# Side-chain substitutions in a minibinder against a bacterial UspA domain-containing protein

A protein surface that mixes hydrophobic and charged groups poses a two-part problem: a binder must bury the nonpolar patches while compensating any charges it cuts off from water. Here an 88-residue helical minibinder was varied against such a site on a bacterial UspA domain-containing protein.

Target sequence: MIPNIKSILYVSDIEDGSRPAFRMAVSLAKQYDASVTFLHVIVPMPDSVKVALQNTLSVETYAKMQSDGVSKLKEIIGERIDAFCSSELGNLEWAPKFETLIAQGAIHHEIIEAAARQGADMIVMGTRTHSATKQFFMGSTANKVMRYCDVPVLVVPLS

Starting binder sequence: GPDFPEFLSEESRRRIREIMEELRKEVSPRDLEFMRIALQQALSLDEMEDRVIALQDLALLFPGDPDRIRELLRDVRDVVEEEREAQQ

Structure prediction before any mutation:
Amino acid sequence: MIPNIKSILYVSDIEDGSRPAFRMAVSLAKQYDASVTFLHVIVPMPDSVKVALQNTLSVETYAKMQSDGVSKLKEIIGERIDAFCSSELGNLEWAPKFETLIAQGAIHHEIIEAAARQGADMIVMGTRTHSATKQFFMGSTANKVMRYCDVPVLVVPLS
Amino acid sequence: GPDFPEFLSEESRRRIREIMEELRKEVSPRDLEFMRIALQQALSLDEMEDRVIALQDLALLFPGDPDRIRELLRDVRDVVEEEREAQQ
């Protein structure tokens, strides 16, 4: 059965260097007349760090800092994604239907969960090179997503 | 205990203190305390790309020049990563 691509999950760290991967997702969305979900994942604090910080701060103070920080971060990131998309798509005669999703958790897990929940037919994500060596790196996130996700993953170099 | 990973040499801790002094010029004392705690958590993540993303997101939380704050947080990460590689 030939795949029918109508939903693309784009995963981004929302930096300027991510434009090549974003533009690839838009190009594919145009070819397939597909929607795009823009996903960013906020990385949580490890449990070992939580224990160390609890010895320094009260549990109530720590919980408030976590809740306030994540909520504010989601708001700022949402605004940044909207501005970025408007800048990249604003003058195009055609733009895909766009949805923004901001998740918190282990990055590979949240990508896989988002792909399933959104019914994504493929995932587009970038990779980064080490700036000093220019070497291509396949990070652990991309490796885990490819191993455990049921849909094709397109990895775009961002050097 | 110490604010940053205990494997850090005294030289690396000194470099980080210098960077934290530059951060004090960009953020309020209250925000600096929150930033210090969040920075420690980000640097404790096992994967390099997780640390990169966490620090990029952290820089967005503070008023001031987000590009300058991002540069300074990247400088702290670089000190820690150099020490990690030296000990492997």

All structures and binding effects were computed, and none was measured experimentally. Each variant was made from and compared with the baseline, meaning the best design up to that point. Substitutions were always in the binder.

## 1. Gln56 to Lys and Leu60 to Phe

Both substitutions lay in binder helix 3. The starting design had no reliable pose on the target, so the original residues had no assignable contacts. The pair was predicted to diminish binding and was discarded. With the added positive charge and aromatic ring, the pose remained uncertain and offered no explanation.

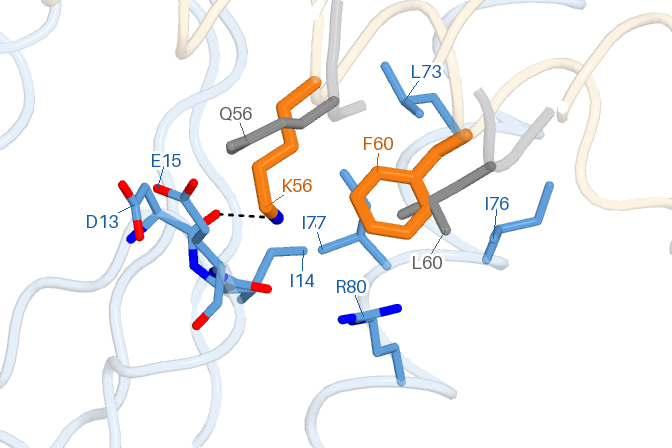
Gln56 to Lys and Leu60 to Phe, with old side chains in gray, new ones in orange, and target residues including Asp13, Glu15, Leu73 and Arg80 in blue. The close-ups each come from a single predicted structure, whose polar contacts are dashed; the description keeps to bonds found in a majority of the models.

## 2. Phe34 to Tyr and Gln56 to Glu

This variant added a hydroxyl in helix 2 and a negative charge in helix 3, at positions without defined partners. The result was a predicted loss, and the baseline stood. No dependable pose emerged from which to judge either substitution.

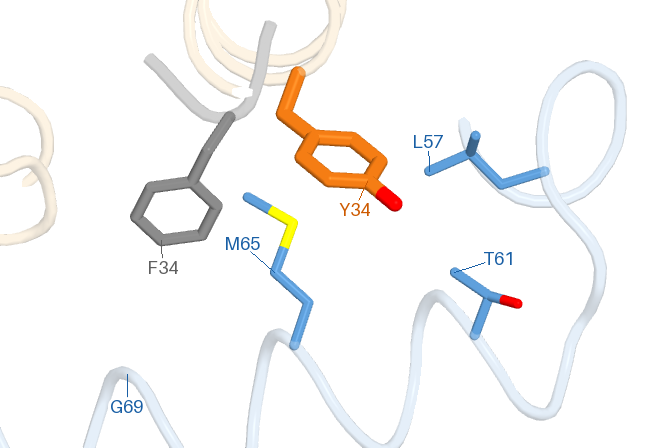
Phe34 to Tyr, shown with target Leu57, Thr61, Met65 and Gly69.

## 3. Leu60 to Trp and Leu61 to Met

Two adjacent helix 3 leucines, their contacts unknown, were exchanged for other hydrophobic residues. Predicted binding was essentially unchanged, and neither substitution was kept. Contacts could now be assigned, however: Trp60 rested against target Ile14 and Arg80, and Met61 against target Gly69 and Leu73. This suggested that the helix could present a nonpolar face to the target.

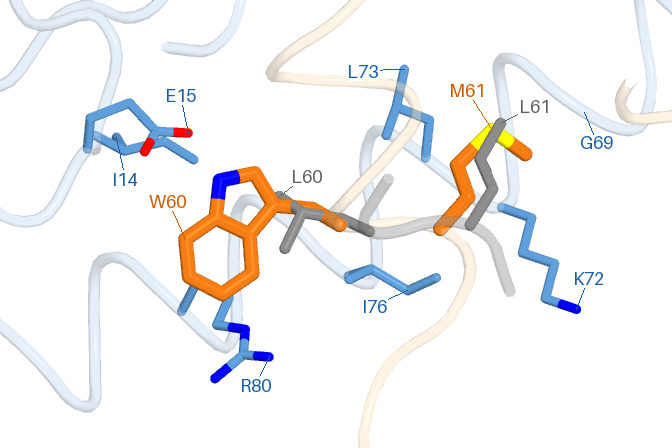
Leu60 to Trp and Leu61 to Met, with target residues including Ile14, Gly69, Leu73 and Arg80.

## 4. Leu60 to Glu and Leu61 to Asp

The same leucines, still unplaced in the baseline, both became acidic. This was predicted to diminish binding, so the leucines stayed. Carboxylates are costly to bury, which may have mattered, but the pose was too uncertain to confirm it.

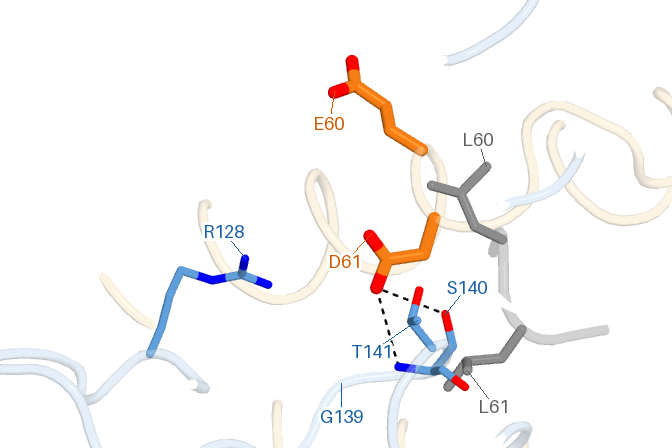
Leu60 to Glu and Leu61 to Asp, with the old binder superposed on the new pose beside target Arg128, Gly139, Ser140 and Thr141.

## 5. Glu49 to His and Arg70 to Gln

An acid in helix 3 and a base in helix 4 were replaced, neither having an established partner. A predicted loss followed, and the variant was dropped. Its placement was unresolved, as was the cause of the loss.

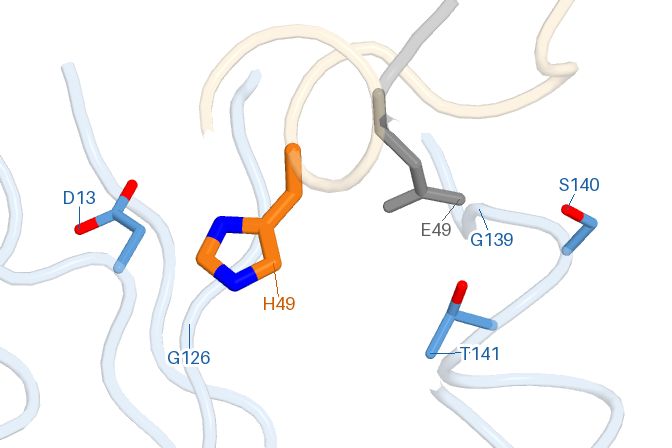
Glu49 to His, shown with target Asp13, Gly126, Gly139, Ser140 and Thr141.

## 6. Leu61 to Asn and Arg70 to Asp

These substitutions made one binder position polar and reversed the charge of another, again without known prior contacts. Together they were predicted to diminish binding and were not retained. There was no trustworthy pose to show why.

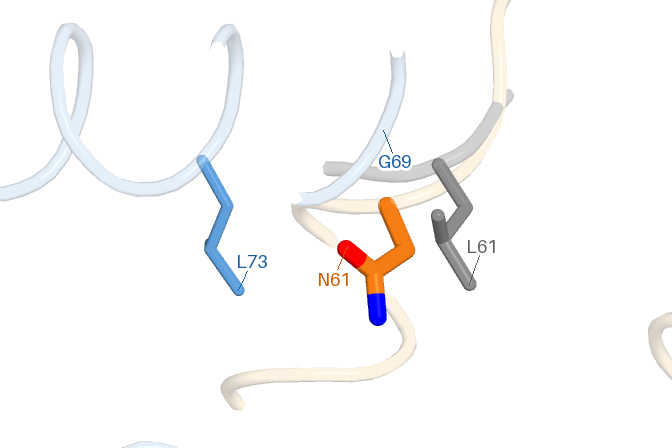
Leu61 to Asn, with the old binder overlaid on the new pose near target Gly69 and Leu73.

## 7. Gln56 to Leu and Phe62 to Met

A helix 3 amide became aliphatic, and an aromatic residue in the following loop became a flexible thioether. Neither original had assignable contacts. The pair produced a large predicted gain and became the baseline.

The binder now had a defined pose, yet Leu56 only grazed target Glu15, and Met62 made no persistent contact. Their direct contacts therefore did not explain the gain. An effect on the binder's own conformation was possible, but could not be assigned to either substitution.

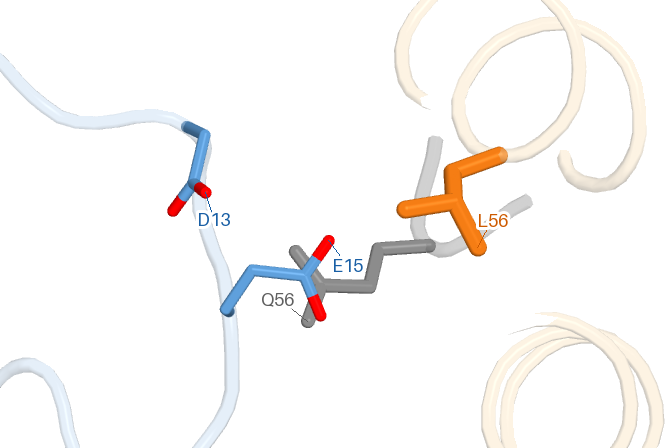
Gln56 to Leu, shown with target Asp13 and Glu15.

## 8. Asp50 to Phe and Leu56 to Ile

In helix 3, Asp50 had lain against target Val43 and Ile107, while Leu56 had brushed target Glu15. Replacing them was predicted to diminish binding sharply, and the baseline was kept. The variant no longer had a reliable pose. The phenyl ring may have been too bulky, or the β-branched isoleucine less suited to the helix.

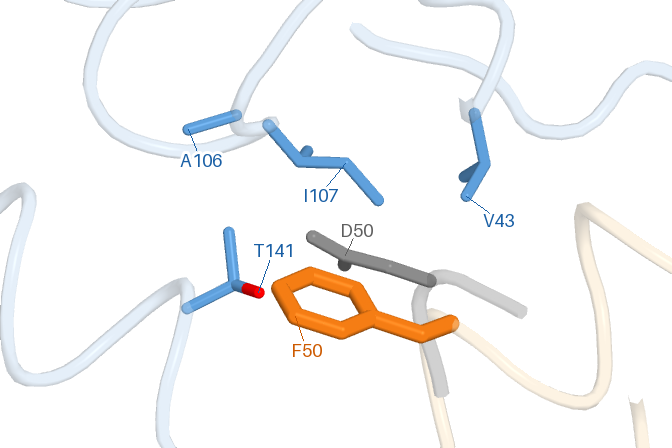
Asp50 to Phe, shown with target Val43, Ala106, Ile107 and Thr141.

## 9. Ile53 to Ala and Arg84 to Met

Ile53 in helix 3 had also contacted target Val43 and Ile107, whereas Arg84 in helix 4 had no lasting partner. The variant was predicted to boost binding greatly, and both substitutions were carried forward.

Ala53 touched the same two residues only lightly, Met84 found no stable contact, and binder Asp50 gained a hydrogen bond to the backbone of target Ile107. A smaller side chain plausibly let the helix settle more favorably, although the two substitutions were not tested separately.

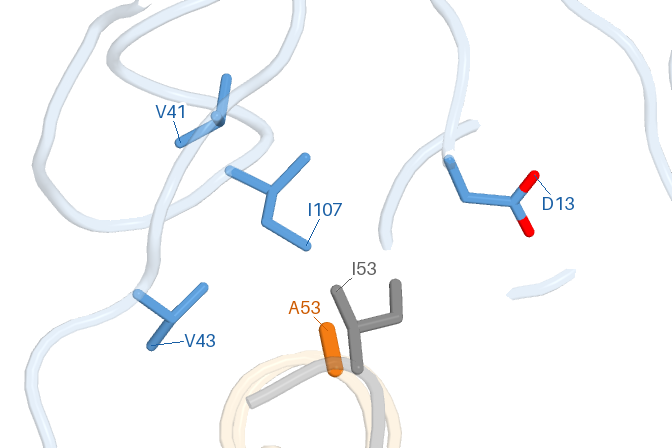
Ile53 to Ala, shown with target Asp13, Val41, Val43 and Ile107.

## 10. Leu43 to Gly and Leu56 to Arg

In this baseline, neither the binder's loop residue Leu43 nor its helix 3 residue Leu56 contacted the target consistently. Their replacement gave a predicted gain and set a new baseline.

Arg56 formed salt bridges with target Asp13 and Glu15, while Gly43 had no regular partner. Binder Ala38 and Leu55 gained packing against target Met45, as did binder Asp57 against target His40. In exchange, binder Gln41 lost its hydrogen bond to target Ser48, and binder Glu49 lost contacts with target Gly139 and Thr141. Charge pairing with the acidic loop was a likely contributor, though the glycine may also have helped.

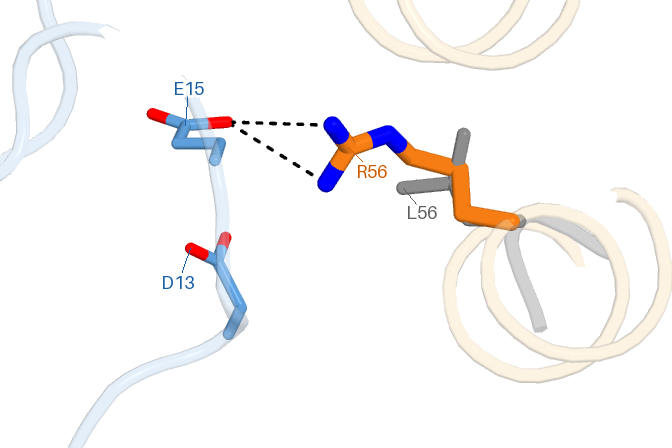
Leu56 to Arg, shown with target Asp13 and Glu15.

## 11. Leu58 to Glu and Glu81 to Leu

Leu58 in helix 3 had made marginal contact with target Met45 and Leu73, and Glu81 in helix 4 had formed a salt bridge with target Arg128. Predicted binding stayed about level, leaving the baseline in place.

Glu58 had no steady partner, while Leu81 lay against target Phe137. New contacts elsewhere, with target Pro46, Ser48 and Val49, may have helped offset the lost salt bridge.

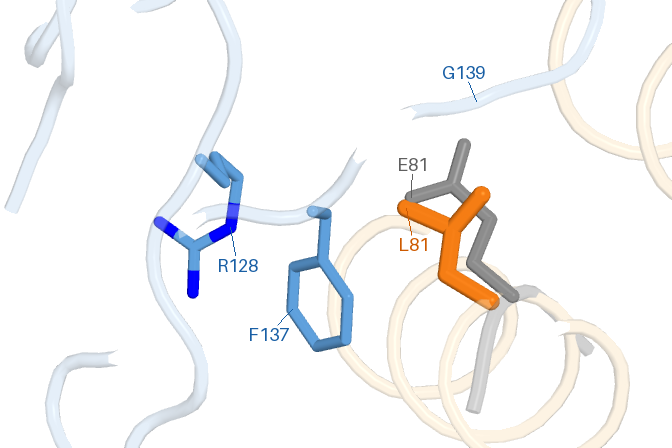
Glu81 to Leu, shown with target Arg128, Phe137 and Gly139.

## 12. Gln41 to Glu and Leu58 to Ala

Gln41 in helix 2 had skimmed target Ser48, Val49 and Ala52, and Leu58 had lightly touched target Met45 and Leu73. There was no appreciable predicted gain or loss, and the pair was not adopted.

Glu41 hydrogen-bonded to target Ser48, and Ala58 met target Met65. Binder Arg30 and Asp31 added polar contacts, but binder Phe34 parted from target Val49. The new polar interactions perhaps did little more than replace bonds to water.

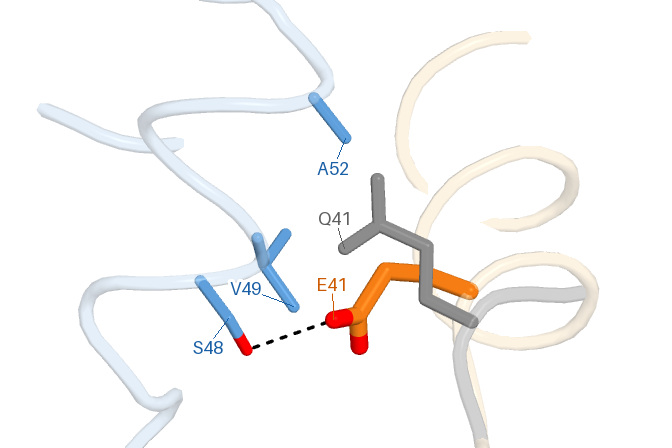
Gln41 to Glu, shown with target Ser48, Val49 and Ala52.

## 13. Ala38 to Val and Arg56 to Lys

Ala38 in helix 2 had sat against target Met45, and Arg56 had paired with target Asp13 and Glu15. The substitutions left predicted binding much the same and were not kept.

Val38 and Lys56 preserved those interactions, amid some shifts elsewhere. This suggested that either cation could serve the acidic loop in this pose. Lysine had accompanied a predicted loss in variant 1, but in a different background and alongside Phe60.

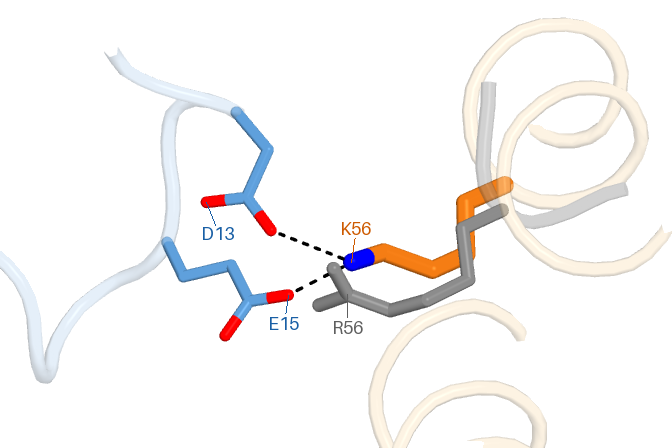
Arg56 to Lys, shown with target Asp13 and Glu15.

## 14. Ala38 to Val and Asp57 to Pro

Ala38 had contacted target Met45, while Asp57 in helix 3 had hydrogen-bonded to target His40 and nestled among target His40, Leu73 and Ile77. A large predicted loss ruled the variant out.

Val38 reached target Met45 and Val49, but Pro57 retained only target Leu73. Binder Arg77 also lost its salt bridge to target Glu15. Because Val38 had been tolerated in variant 13, proline was the likelier cause: it removed the hydrogen bond and, lacking a backbone NH, may have distorted the helix.

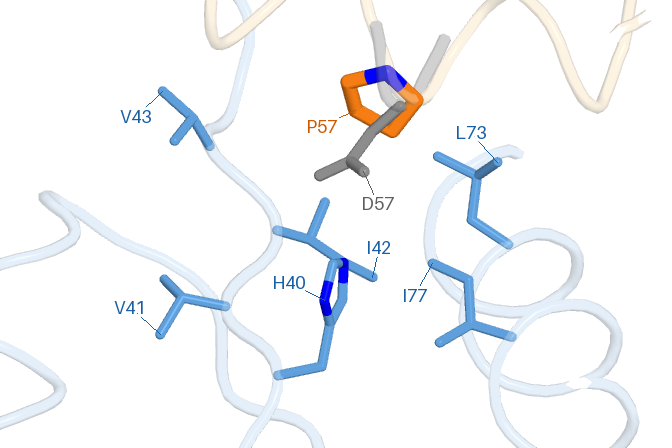
Asp57 to Pro, with target residues including His40, Leu73 and Ile77.

## 15. Ala38 to Met and Asp57 to His

Larger side chains replaced Ala38, which had adjoined target Met45, and Asp57, which had engaged target His40, Leu73 and Ile77. The combination was predicted to diminish binding and was set aside.

Met38 spread over target Met45, Pro46 and Val49. His57 hydrogen-bonded to target His40 and the backbone of target Val41 and Val43, but no longer met target Leu73 or Ile77. Binder Arg70 lost its bond to the backbone of target Ile14. The added bulk may have displaced contacts more valuable than those it created.

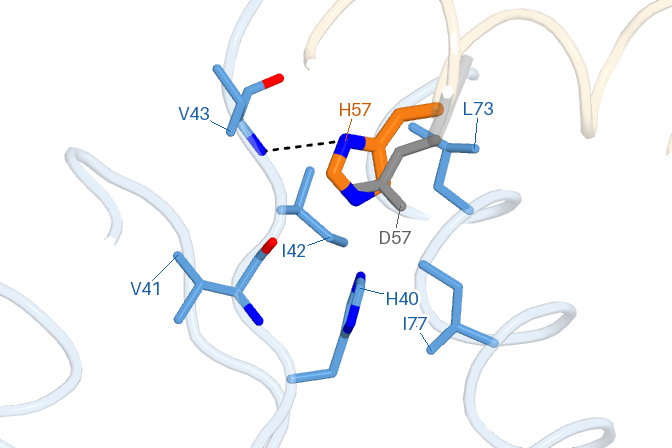
Asp57 to His, shown with target His40, Val41, Ile42, Val43, Leu73 and Ile77.

## 16. Leu60 to Gly and Arg70 to His

Leu60 had packed among target Leu73, Ile76, Ile77 and Arg80. Arg70 had hydrogen-bonded to the backbone of target Asp13 and Ile14, despite lying near the like charge of target Arg80. The predicted loss was large, and the baseline was retained.

Gly60 and His70 kept only glancing contacts, with target Ile76 and Arg80 respectively. Salt bridges from binder Arg56 to target Asp13 and from binder Asp67 to target Arg80 also disappeared. Lost hydrophobic burial, lost backbone bonds and glycine's poor helix propensity could each have contributed.

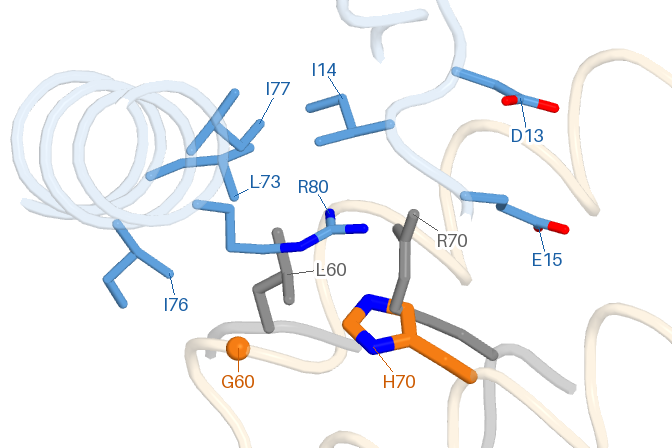
Leu60 to Gly and Arg70 to His, with target residues including Asp13, Ile14, Leu73, Ile76 and Arg80.

## 17. Arg15 to His and Glu81 to Trp

Binder Arg15 in helix 1 had no sustained target contact, while Glu81 had paired with target Arg128. The predicted effect was roughly neutral, so the baseline stood.

His15 remained unengaged, and Trp81 lay against target Phe137 and Gly139. As in variant 11, nonpolar packing may have compensated for the salt bridge, although other contacts also shifted.

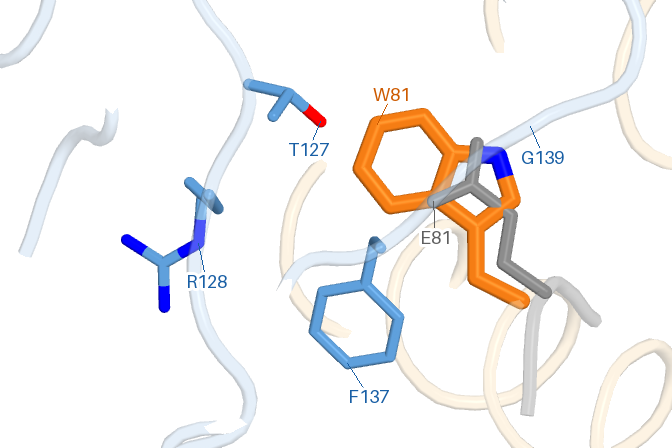
Glu81 to Trp, shown with target Thr127, Arg128, Phe137 and Gly139.

## The final design and the target's preferences

Variant 10 was the best design overall, with a confidently modelled interface and a large predicted gain over the start. It carried Leu43 to Gly, Ile53 to Ala, Gln56 to Arg, Phe62 to Met and Arg84 to Met.

Final binder sequence: GPDFPEFLSEESRRRIREIMEELRKEVSPRDLEFMRIALQQAGSLDEMEDRVAALRDLALLMPGDPDRIRELLRDVRDVVEEEMEAQQ

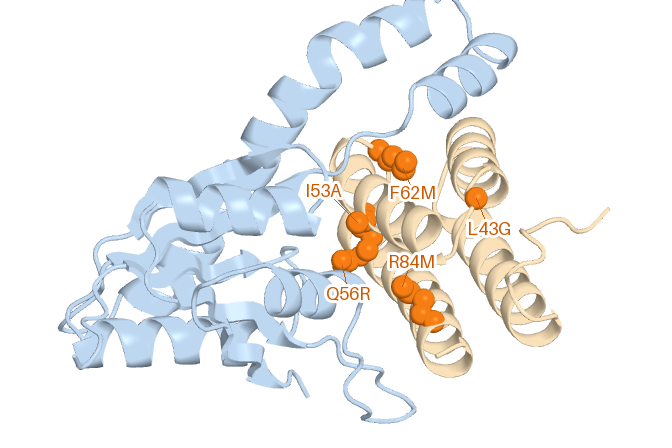
The final complex, with the target in pale blue, the binder in pale orange and side chains that differ from the start as orange spheres.

The predictions favored an interface centered on binder helix 3. There they preferred hydrophobic residues at positions 60 and 61, facing the target helix around Leu73, and an aspartate at 57 that bonded to target His40 while touching that same helix. They also favored a small residue at 53, opposite target Val43 and Ile107, and arginine or lysine at 56, opposite target Asp13 and Glu15.

The flanking helices extended the modelled interface. Binder Arg70 and Arg77 engaged the same acidic loop, binder Asp67 paired with target Arg80, and binder Phe34, Ile37 and Ala38 covered nonpolar target residues from Met45 to Leu53. Binder positions 41, 58 and 81 tolerated different chemistry without predicted benefit.

Because substitutions came in pairs, these preferences remained inferences. With that limit, the predictions argued against a bulky ring at binder position 50, proline or histidine at 57, acids or glycine at 60, polar residues at 61, and replacement of Arg70.